Substitution variants of a minibinder against a bacterial virulence-associated protein

Target, a bacterial virulence-associated protein: MEVKQKLIPIHPGEILKDELDYLDISQAELARAINVSTRRINEICQAKRGISTDTALRLGFYFKMGEKGAEFWLNLQQKYERECLKGIVTRKGKEMRQQIRPLSKERLSI

Starting minibinder: SLSRMDQLFISEVLDGLKSKKEAGALSTVEAETLISRLASLAGQAKSVEMAEETLDTWEEVAANAPKTPEIQKQLEDARKKIDAALAKKKREAS

In silico complex, binder last:
Amino acid sequence: MEVKQKLIPIHPGEILKDELDYLDISQAELARAINVSTRRINEICQAKRGISTDTALRLGFYFKMGEKGAEFWLNLQQKYERECLKGIVTRKGKEMRQQIRPLSKERLSI
Amino acid sequence: SLSRMDQLFISEVLDGLKSKKEAGALSTVEAETLISRLASLAGQAKSVEMAEETLDTWEEVAANAPKTPEIQKQLEDARKKIDAALAKKKREAS
Repeated sequence: MEVKQKLIPIHPGEILKDELDYLDISQAELARAINVSTRRINEICQAKRGISTDTALRLGFYFKMGEKGAEFWLNLQQKYERECLKGIVTRKGKEMRQQIRPLSKERLSI
Repeated sequence: SLSRMDQLFISEVLDGLKSKKEAGALSTVEAETLISRLASLAGQAKSVEMAEETLDTWEEVAANAPKTPEIQKQLEDARKKIDAALAKKKREAS
């Protein structure tokens, strides 16, 4: 029996928050350093906002990870979304399908 | 010990080697990225343990890095910084 040991997806904001705590850097200090709003950083760390390509680039440069750093942050975001998708499909898929009208057979036969 | 971010980042880059199964070697870009990060971590080392973990990571990177003169020099330069940091932290811990 294969069990998904990571049933709670890890938001990339958790990794960011852990790094800030590790380096003793405040969210406001990071926001100033990468020239974004403190609200953006706060929402990412609270898992209320994802990491965009723009933010991933800024974080990669800030932490001296180069362009591989941007890829790292984007991969964390994509992994989070894929794991969330698995949970949503199994639990909320029926409700969502009731709100969606699938493409009709008449249009598919064309 | 290394931060959660650094553990994940270095692991991701090294796991790319295993997925490729080509030469079992880092590309020049990958090696330069990891070597630069190791040099930065050496400069920021806060303990003997952190410096030692940085050295262990350096050894894994060195084992997989291209054998070009440019990369080998960068490895040597980073190693000197790690050795200096380790010696400094050992004196501070006594």

All structures were computed rather than measured, as was every judgment of whether a substitution strengthened, weakened or preserved binding.

Tyrosine in place of Phe9, in the binder's first helix, had no expected effect on affinity. The ring still lay against target Met65 and Phe72 but no longer met Lys68, suggesting that this last contact was dispensable. The starting design remained the baseline.

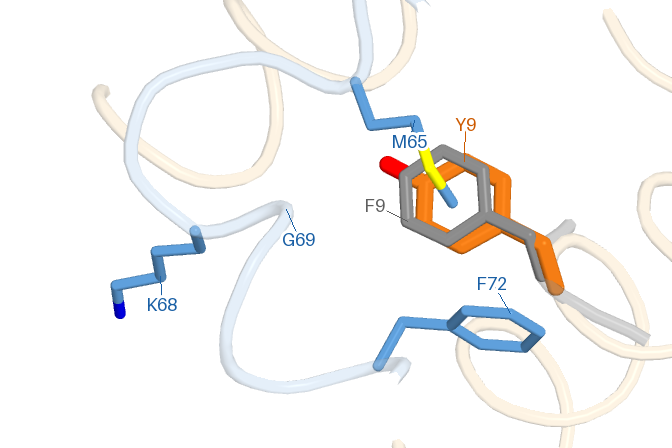
Tyrosine (orange) in place of binder Phe9 (gray), with target Met65, Lys68, Gly69 and Phe72 in blue. The close-ups each come from a single predicted structure, whose polar contacts are dashed; the text follows the consensus of the predictions, so the two can differ.

When isoleucine was modeled in place of Arg4, also in the first helix, the complex was destabilized. Arginine had formed salt bridges with target Glu14 and Asp18 and rested against Ile15. The variant could not be placed reliably on the target, plausibly because a short, uncharged side chain cannot pair with those acids, and Arg4 was kept.

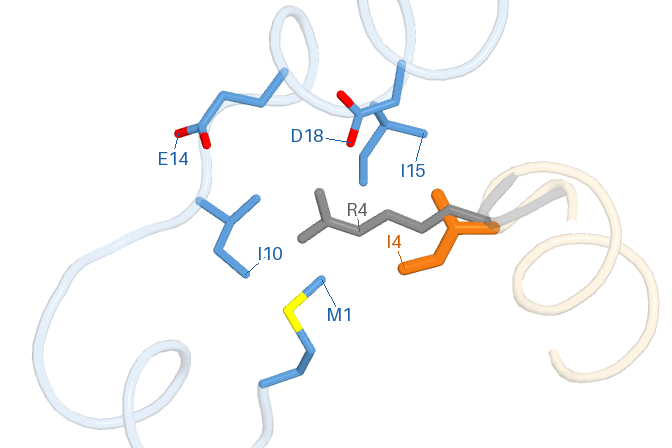
Isoleucine in place of Arg4, near target Glu14, Ile15 and Asp18.

Relative to the baseline, glycine in place of Arg37 in the second helix was predicted to be equivalent. A hydrogen bond to the backbone of target Phe63 disappeared, while binder Glu22 gained a possibly compensating contact with target Lys68. The substitution was not retained.

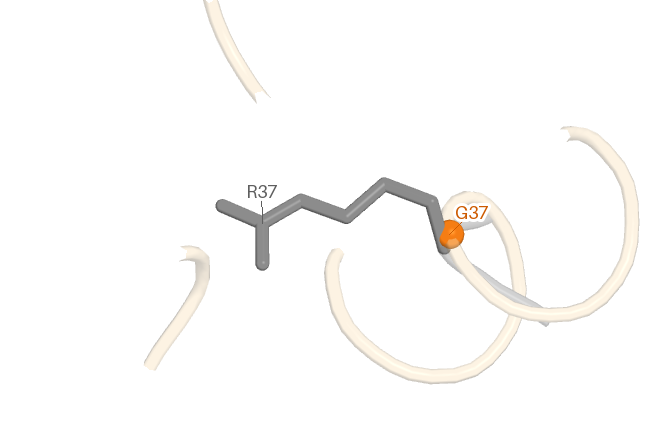
Glycine in place of Arg37, with the earlier binder superimposed on the new pose and no target residue near enough to show.

With lysine in place of Met5, the binder was expected to bind less well. This first-helix methionine had nestled among target Ile15, Glu19, Phe63, Met65, Phe72 and Trp73. The variant had no dependable binding mode and was dropped; burying a charge in so hydrophobic a pocket was probably costly.

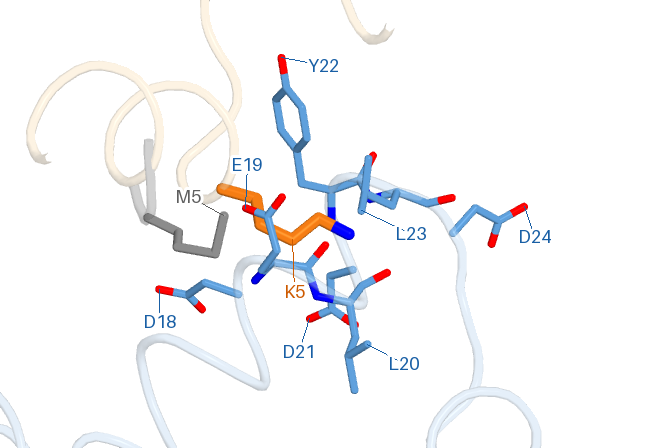
Lysine in place of Met5, overlaid on the earlier pose, near target Asp18, Glu19, Tyr22 and Leu23.

Proline in place of Leu2, together with arginine in place of Gln44, was computed to be neutral. In the second helix, Arg44 exchanged a marginal contact with target Leu23 for a salt bridge to Glu19 and packing against Tyr22. Binder positions 2 and 3, in the N-terminal loop, lost contact with target Tyr22. Gains and losses may have canceled, and neither substitution was kept.

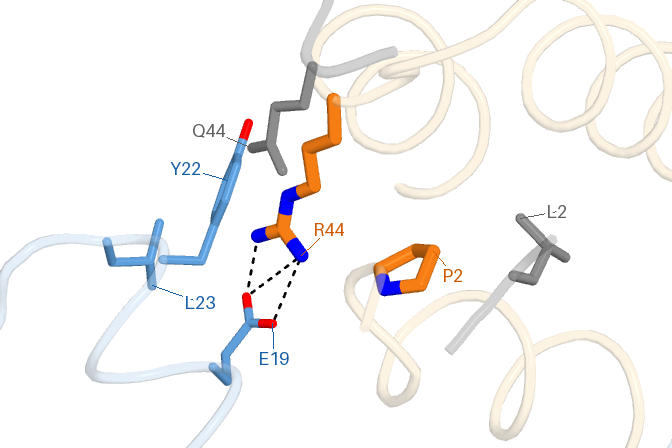
Arginine in place of Gln44 and proline in place of Leu2, with the earlier binder superimposed on the new pose, near target Glu19, Tyr22 and Leu23.

No effect on affinity was predicted for tryptophan in place of Leu8 in the first helix. The larger side chain preserved contact with target Ile15 and Phe72 and also reached Leu76. The site apparently accepted bulk without rewarding it, and the baseline stood.

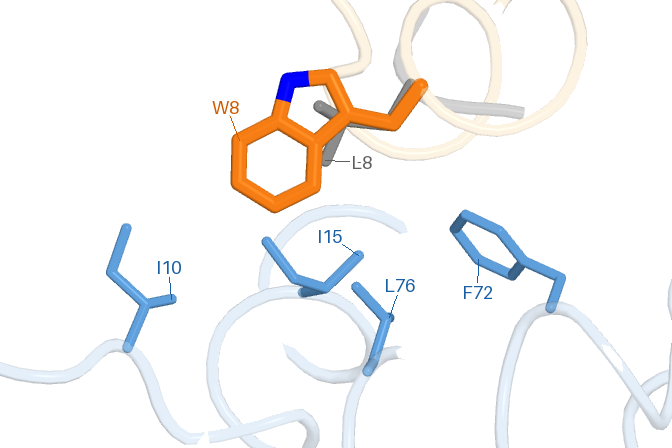
Tryptophan in place of Leu8, with target Ile10, Ile15, Phe72 and Leu76.

When asparagine in place of Met5 and tyrosine in place of Phe9 were modeled together, the complex was destabilized. Neither residue could be positioned with confidence, and the pair was discarded. Because Tyr9 alone had been tolerated, the likelier cause was the short, polar asparagine at the target's hydrophobic pocket.

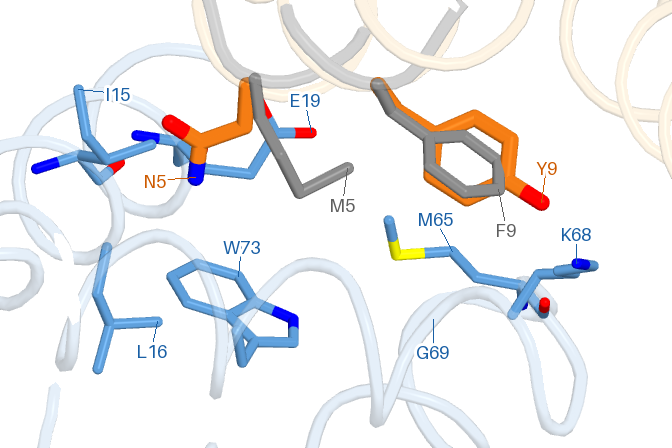
Asparagine in place of Met5 and tyrosine in place of Phe9, overlaid on the earlier pose, near target Ile15, Glu19, Met65, Lys68 and Trp73.

Asparagine in place of Asp6, in the first helix, was predicted to match the baseline. Aspartate had held a negative charge near target Glu19, whereas the neutral amide only grazed it. Binder Arg37 gained a hydrogen bond to the backbone of target Lys64, and binder Gln44 met target Tyr22. These seemingly helpful changes left the lack of benefit unexplained, and the variant was not adopted.

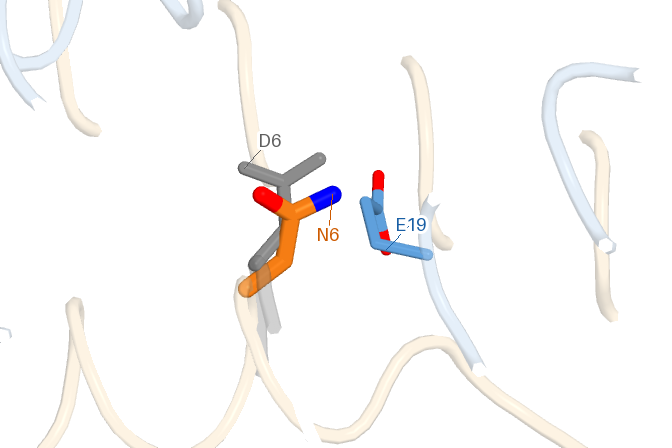
Asparagine in place of Asp6, beside target Glu19.

With phenylalanine in place of Arg37 and glutamate in place of Met50, the binder was expected to bind better. Position 37 traded its hydrogen bond to the backbone of target Phe63 for nonpolar packing against Met65. In the third helix, Glu50 lay against and hydrogen-bonded to target Tyr22, which methionine had scarcely reached, and binder Lys46 also settled against that tyrosine. Either substitution could have been responsible, and both entered the baseline.

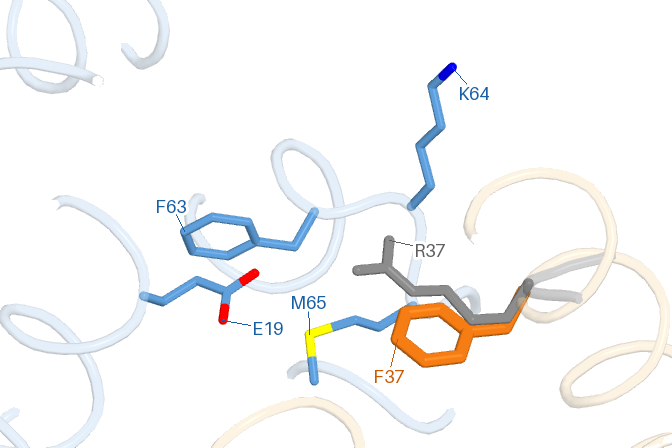
Phenylalanine in place of Arg37, with target Glu19, Phe63, Lys64 and Met65.

Glycine in place of Glu12, combined with isoleucine in place of Phe37, was computed to be neither favorable nor unfavorable. The first helix lost Glu12's packing against target Phe72 and its hydrogen bond to Asn75, and position 37 left target Met65. The binder shifted, so that its Ser1, Leu26 and Val29 engaged target Tyr22, Lys68 and Lys64, respectively, while its Thr33 and Lys46 lost contacts. This rearrangement may have offset the losses. The baseline was unchanged.

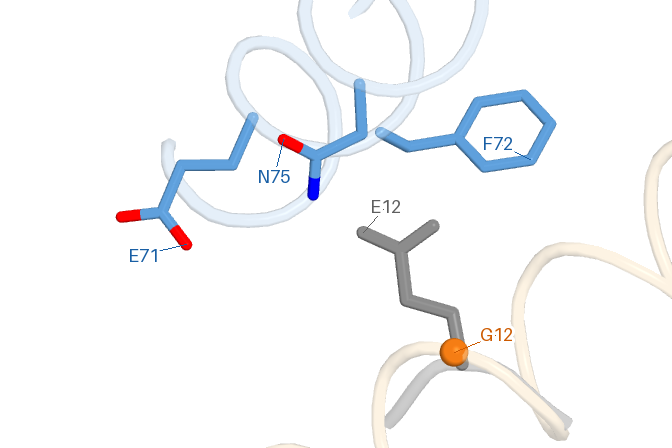
Glycine in place of Glu12, with target Glu71, Phe72 and Asn75.

The predicted effect of alanine in place of Asp6 was strongly beneficial. Alanine made no persistent contact but removed the like charge beside target Glu19. Since asparagine had done so without benefit, albeit on an earlier baseline, relief of repulsion seemed an incomplete explanation; alanine's small size and preference for helices may also have mattered. Ala6 was carried forward.

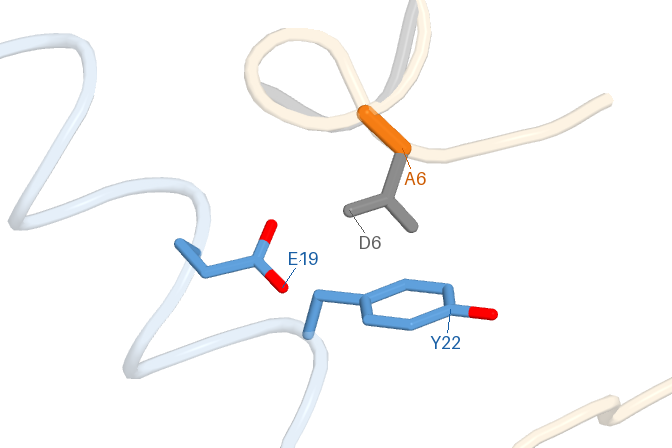
Alanine in place of Asp6, with target Glu19 and Tyr22.

When tryptophans were modeled in place of both Ser3 and Phe37, the complex was greatly destabilized. In the N-terminal loop, position 3 lost its hydrogen bond to target Glu19 and its contact with Tyr22, although binder Leu2 took up both partners. Trp37 lay against target Phe63 and Met65 and hydrogen-bonded to the Lys64 backbone, but binder Thr33, Ser40 and Lys46 lost contacts. Either bulky ring might have disturbed the fit, and neither was kept.

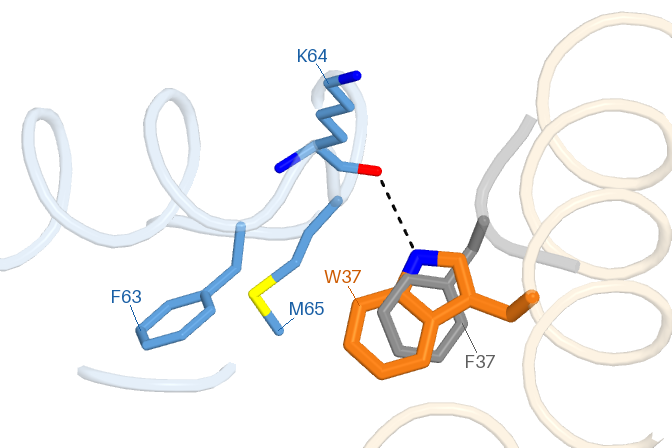
Tryptophan in place of Phe37, with target Phe63, Lys64 and Met65.

Against the baseline, serine in place of Thr33 in the second helix was a predicted improvement. Threonine had simply rested on target Lys68. Serine hydrogen-bonded to the backbone of target Met65, Glu67 and Lys68 and fitted against Gly66 and Lys68, while binder Val29 and Glu30 gained contacts nearby. Removing the methyl group presumably let the hydroxyl approach the main chain. Ser33 joined the baseline.

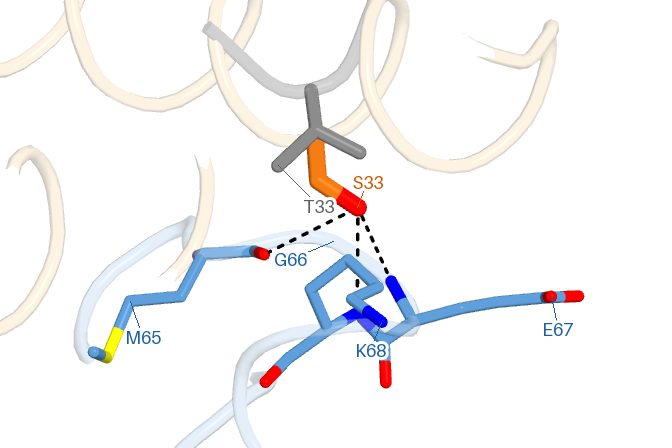
Serine in place of Thr33, with target Met65, Gly66, Glu67 and Lys68.

With lysine in place of Met5 on this baseline, the binder was expected to bind far more weakly. Methionine's packing in the pocket around target Phe63, Phe72 and Trp73 gave way to no reliable arrangement, again suggesting a need for a nonpolar occupant. Met5 was retained.

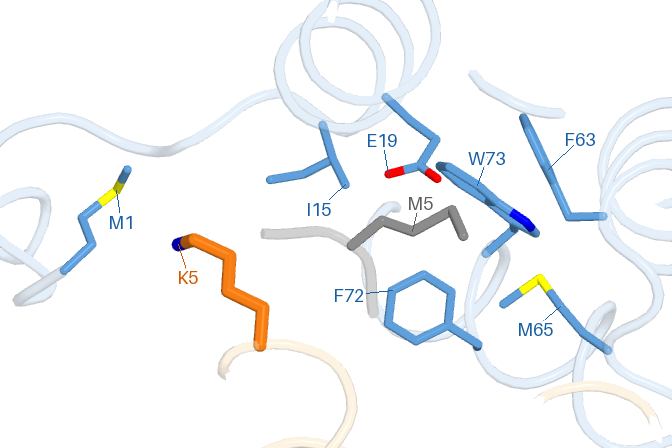
Lysine in place of Met5, overlaid on the earlier pose, with target Ile15, Glu19, Phe63, Met65, Phe72 and Trp73.

Tryptophan in place of Ser3, on its own, was computed to be highly unfavorable. Serine had hydrogen-bonded to target Glu19 and lain against Tyr22, whereas the variant's placement was uncertain. The site probably suited a small polar residue, and this substitution could have accounted for the double-tryptophan result. Ser3 stayed.

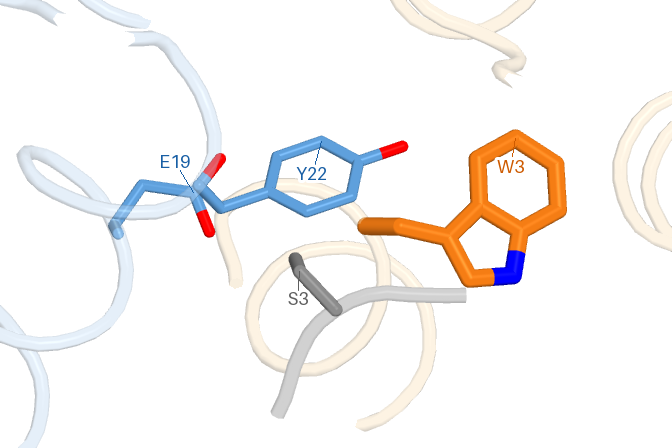
Tryptophan in place of Ser3, overlaid on the earlier pose, with target Glu19 and Tyr22.

Threonine in place of Gln44 had no expected effect on affinity. Both side chains leaned on target Leu23, so glutamine's extra length appeared unnecessary. The baseline was left as it was.

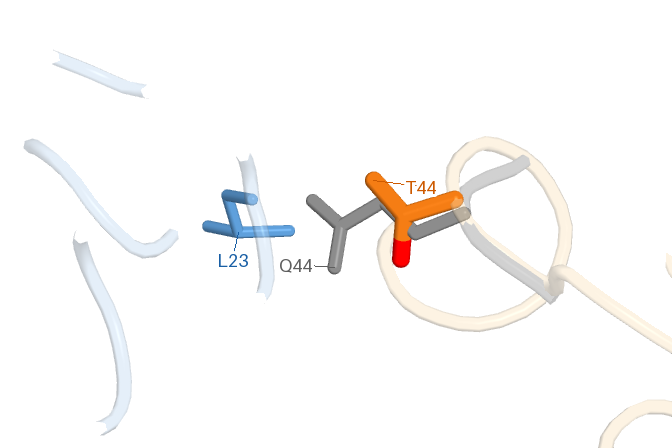
Threonine in place of Gln44, beside target Leu23.

When phenylalanine was modeled in place of Leu8, the stability of the complex was essentially unaffected. The ring covered target Ile15 and Phe72 as leucine had, and binder Arg4 added packing against target Glu14. This hydrophobic surface again seemed permissive, and Leu8 remained.

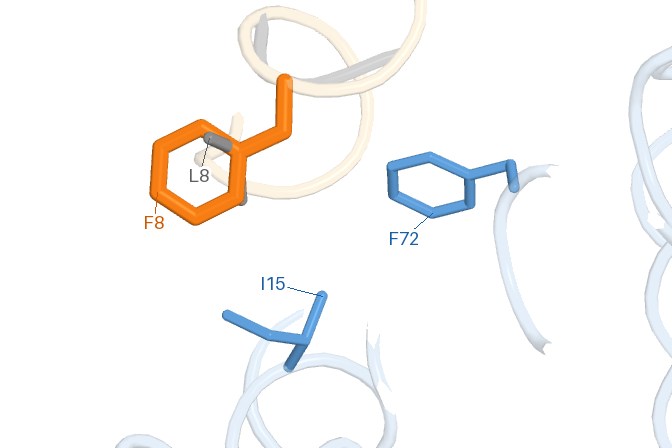
Phenylalanine in place of Leu8, with target Ile15 and Phe72.

Compared with the baseline, leucine in place of Phe9 was predicted to be far worse. Leucine reached target Met65 and Phe72 but not Lys68, and binder Met5, Val13 and Val29 lost contact with target Met65, Lys68 and Glu67, respectively. Tyrosine had also relinquished target Lys68, without penalty, so the aromatic ring more likely mattered by supporting the surrounding packing. Phe9 was kept.

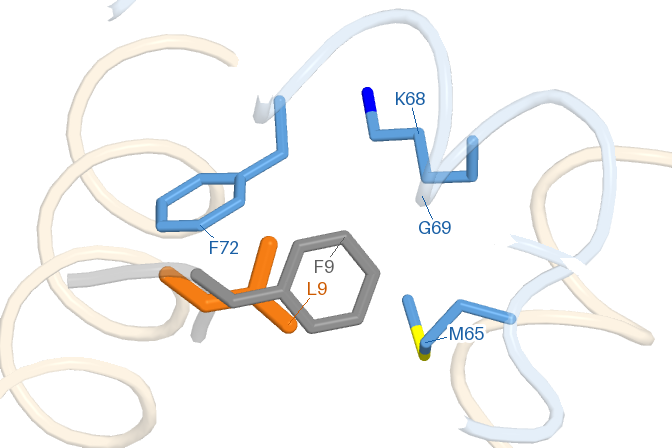
Leucine in place of Phe9, with target Met65, Lys68, Gly69 and Phe72.

The best design carried Ala6, Ser33, Phe37 and Glu50. Its interface was modeled with confidence, and it was predicted to bind far better than the starting design.

Final minibinder: SLSRMAQLFISEVLDGLKSKKEAGALSTVEAESLISFLASLAGQAKSVEEAEETLDTWEEVAANAPKTPEIQKQLEDARKKIDAALAKKKREAS

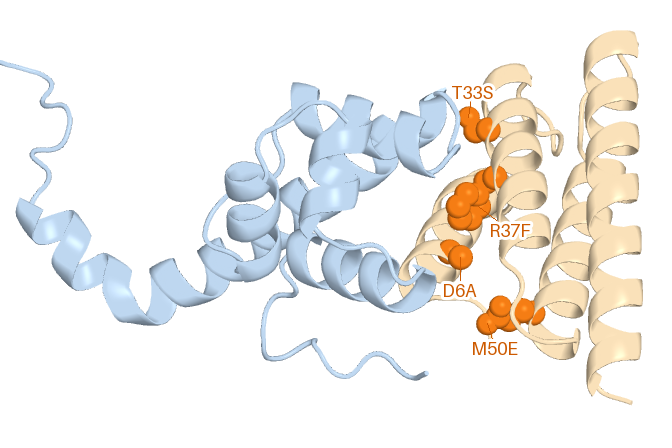
The whole final complex, with the target in pale blue, the binder in pale orange and side chains that differ from the start as orange spheres.

Overall, the predictions favored a binder whose first helix set Met5 into the target's hydrophobic pocket, held an aromatic ring at position 9 over target Met65 and Phe72, and paired Arg4 with target Glu14 and Asp18. They preferred small residues elsewhere on the binder: serine at position 3 to hydrogen-bond to target Glu19, alanine at position 6 near that same acid, and serine at position 33 against the target backbone from Met65 to Lys68. Binder Phe37 and Glu50, facing target Met65 and Tyr22, were favored as a pair, although position 37 accepted other residues. Binder position 8 tolerated larger hydrophobic side chains, and position 44 other polar ones. The predictions argued against charged or polar residues at binder position 5, isoleucine at 4, leucine at 9, a bulky ring at 3, and aspartate or asparagine rather than alanine at 6.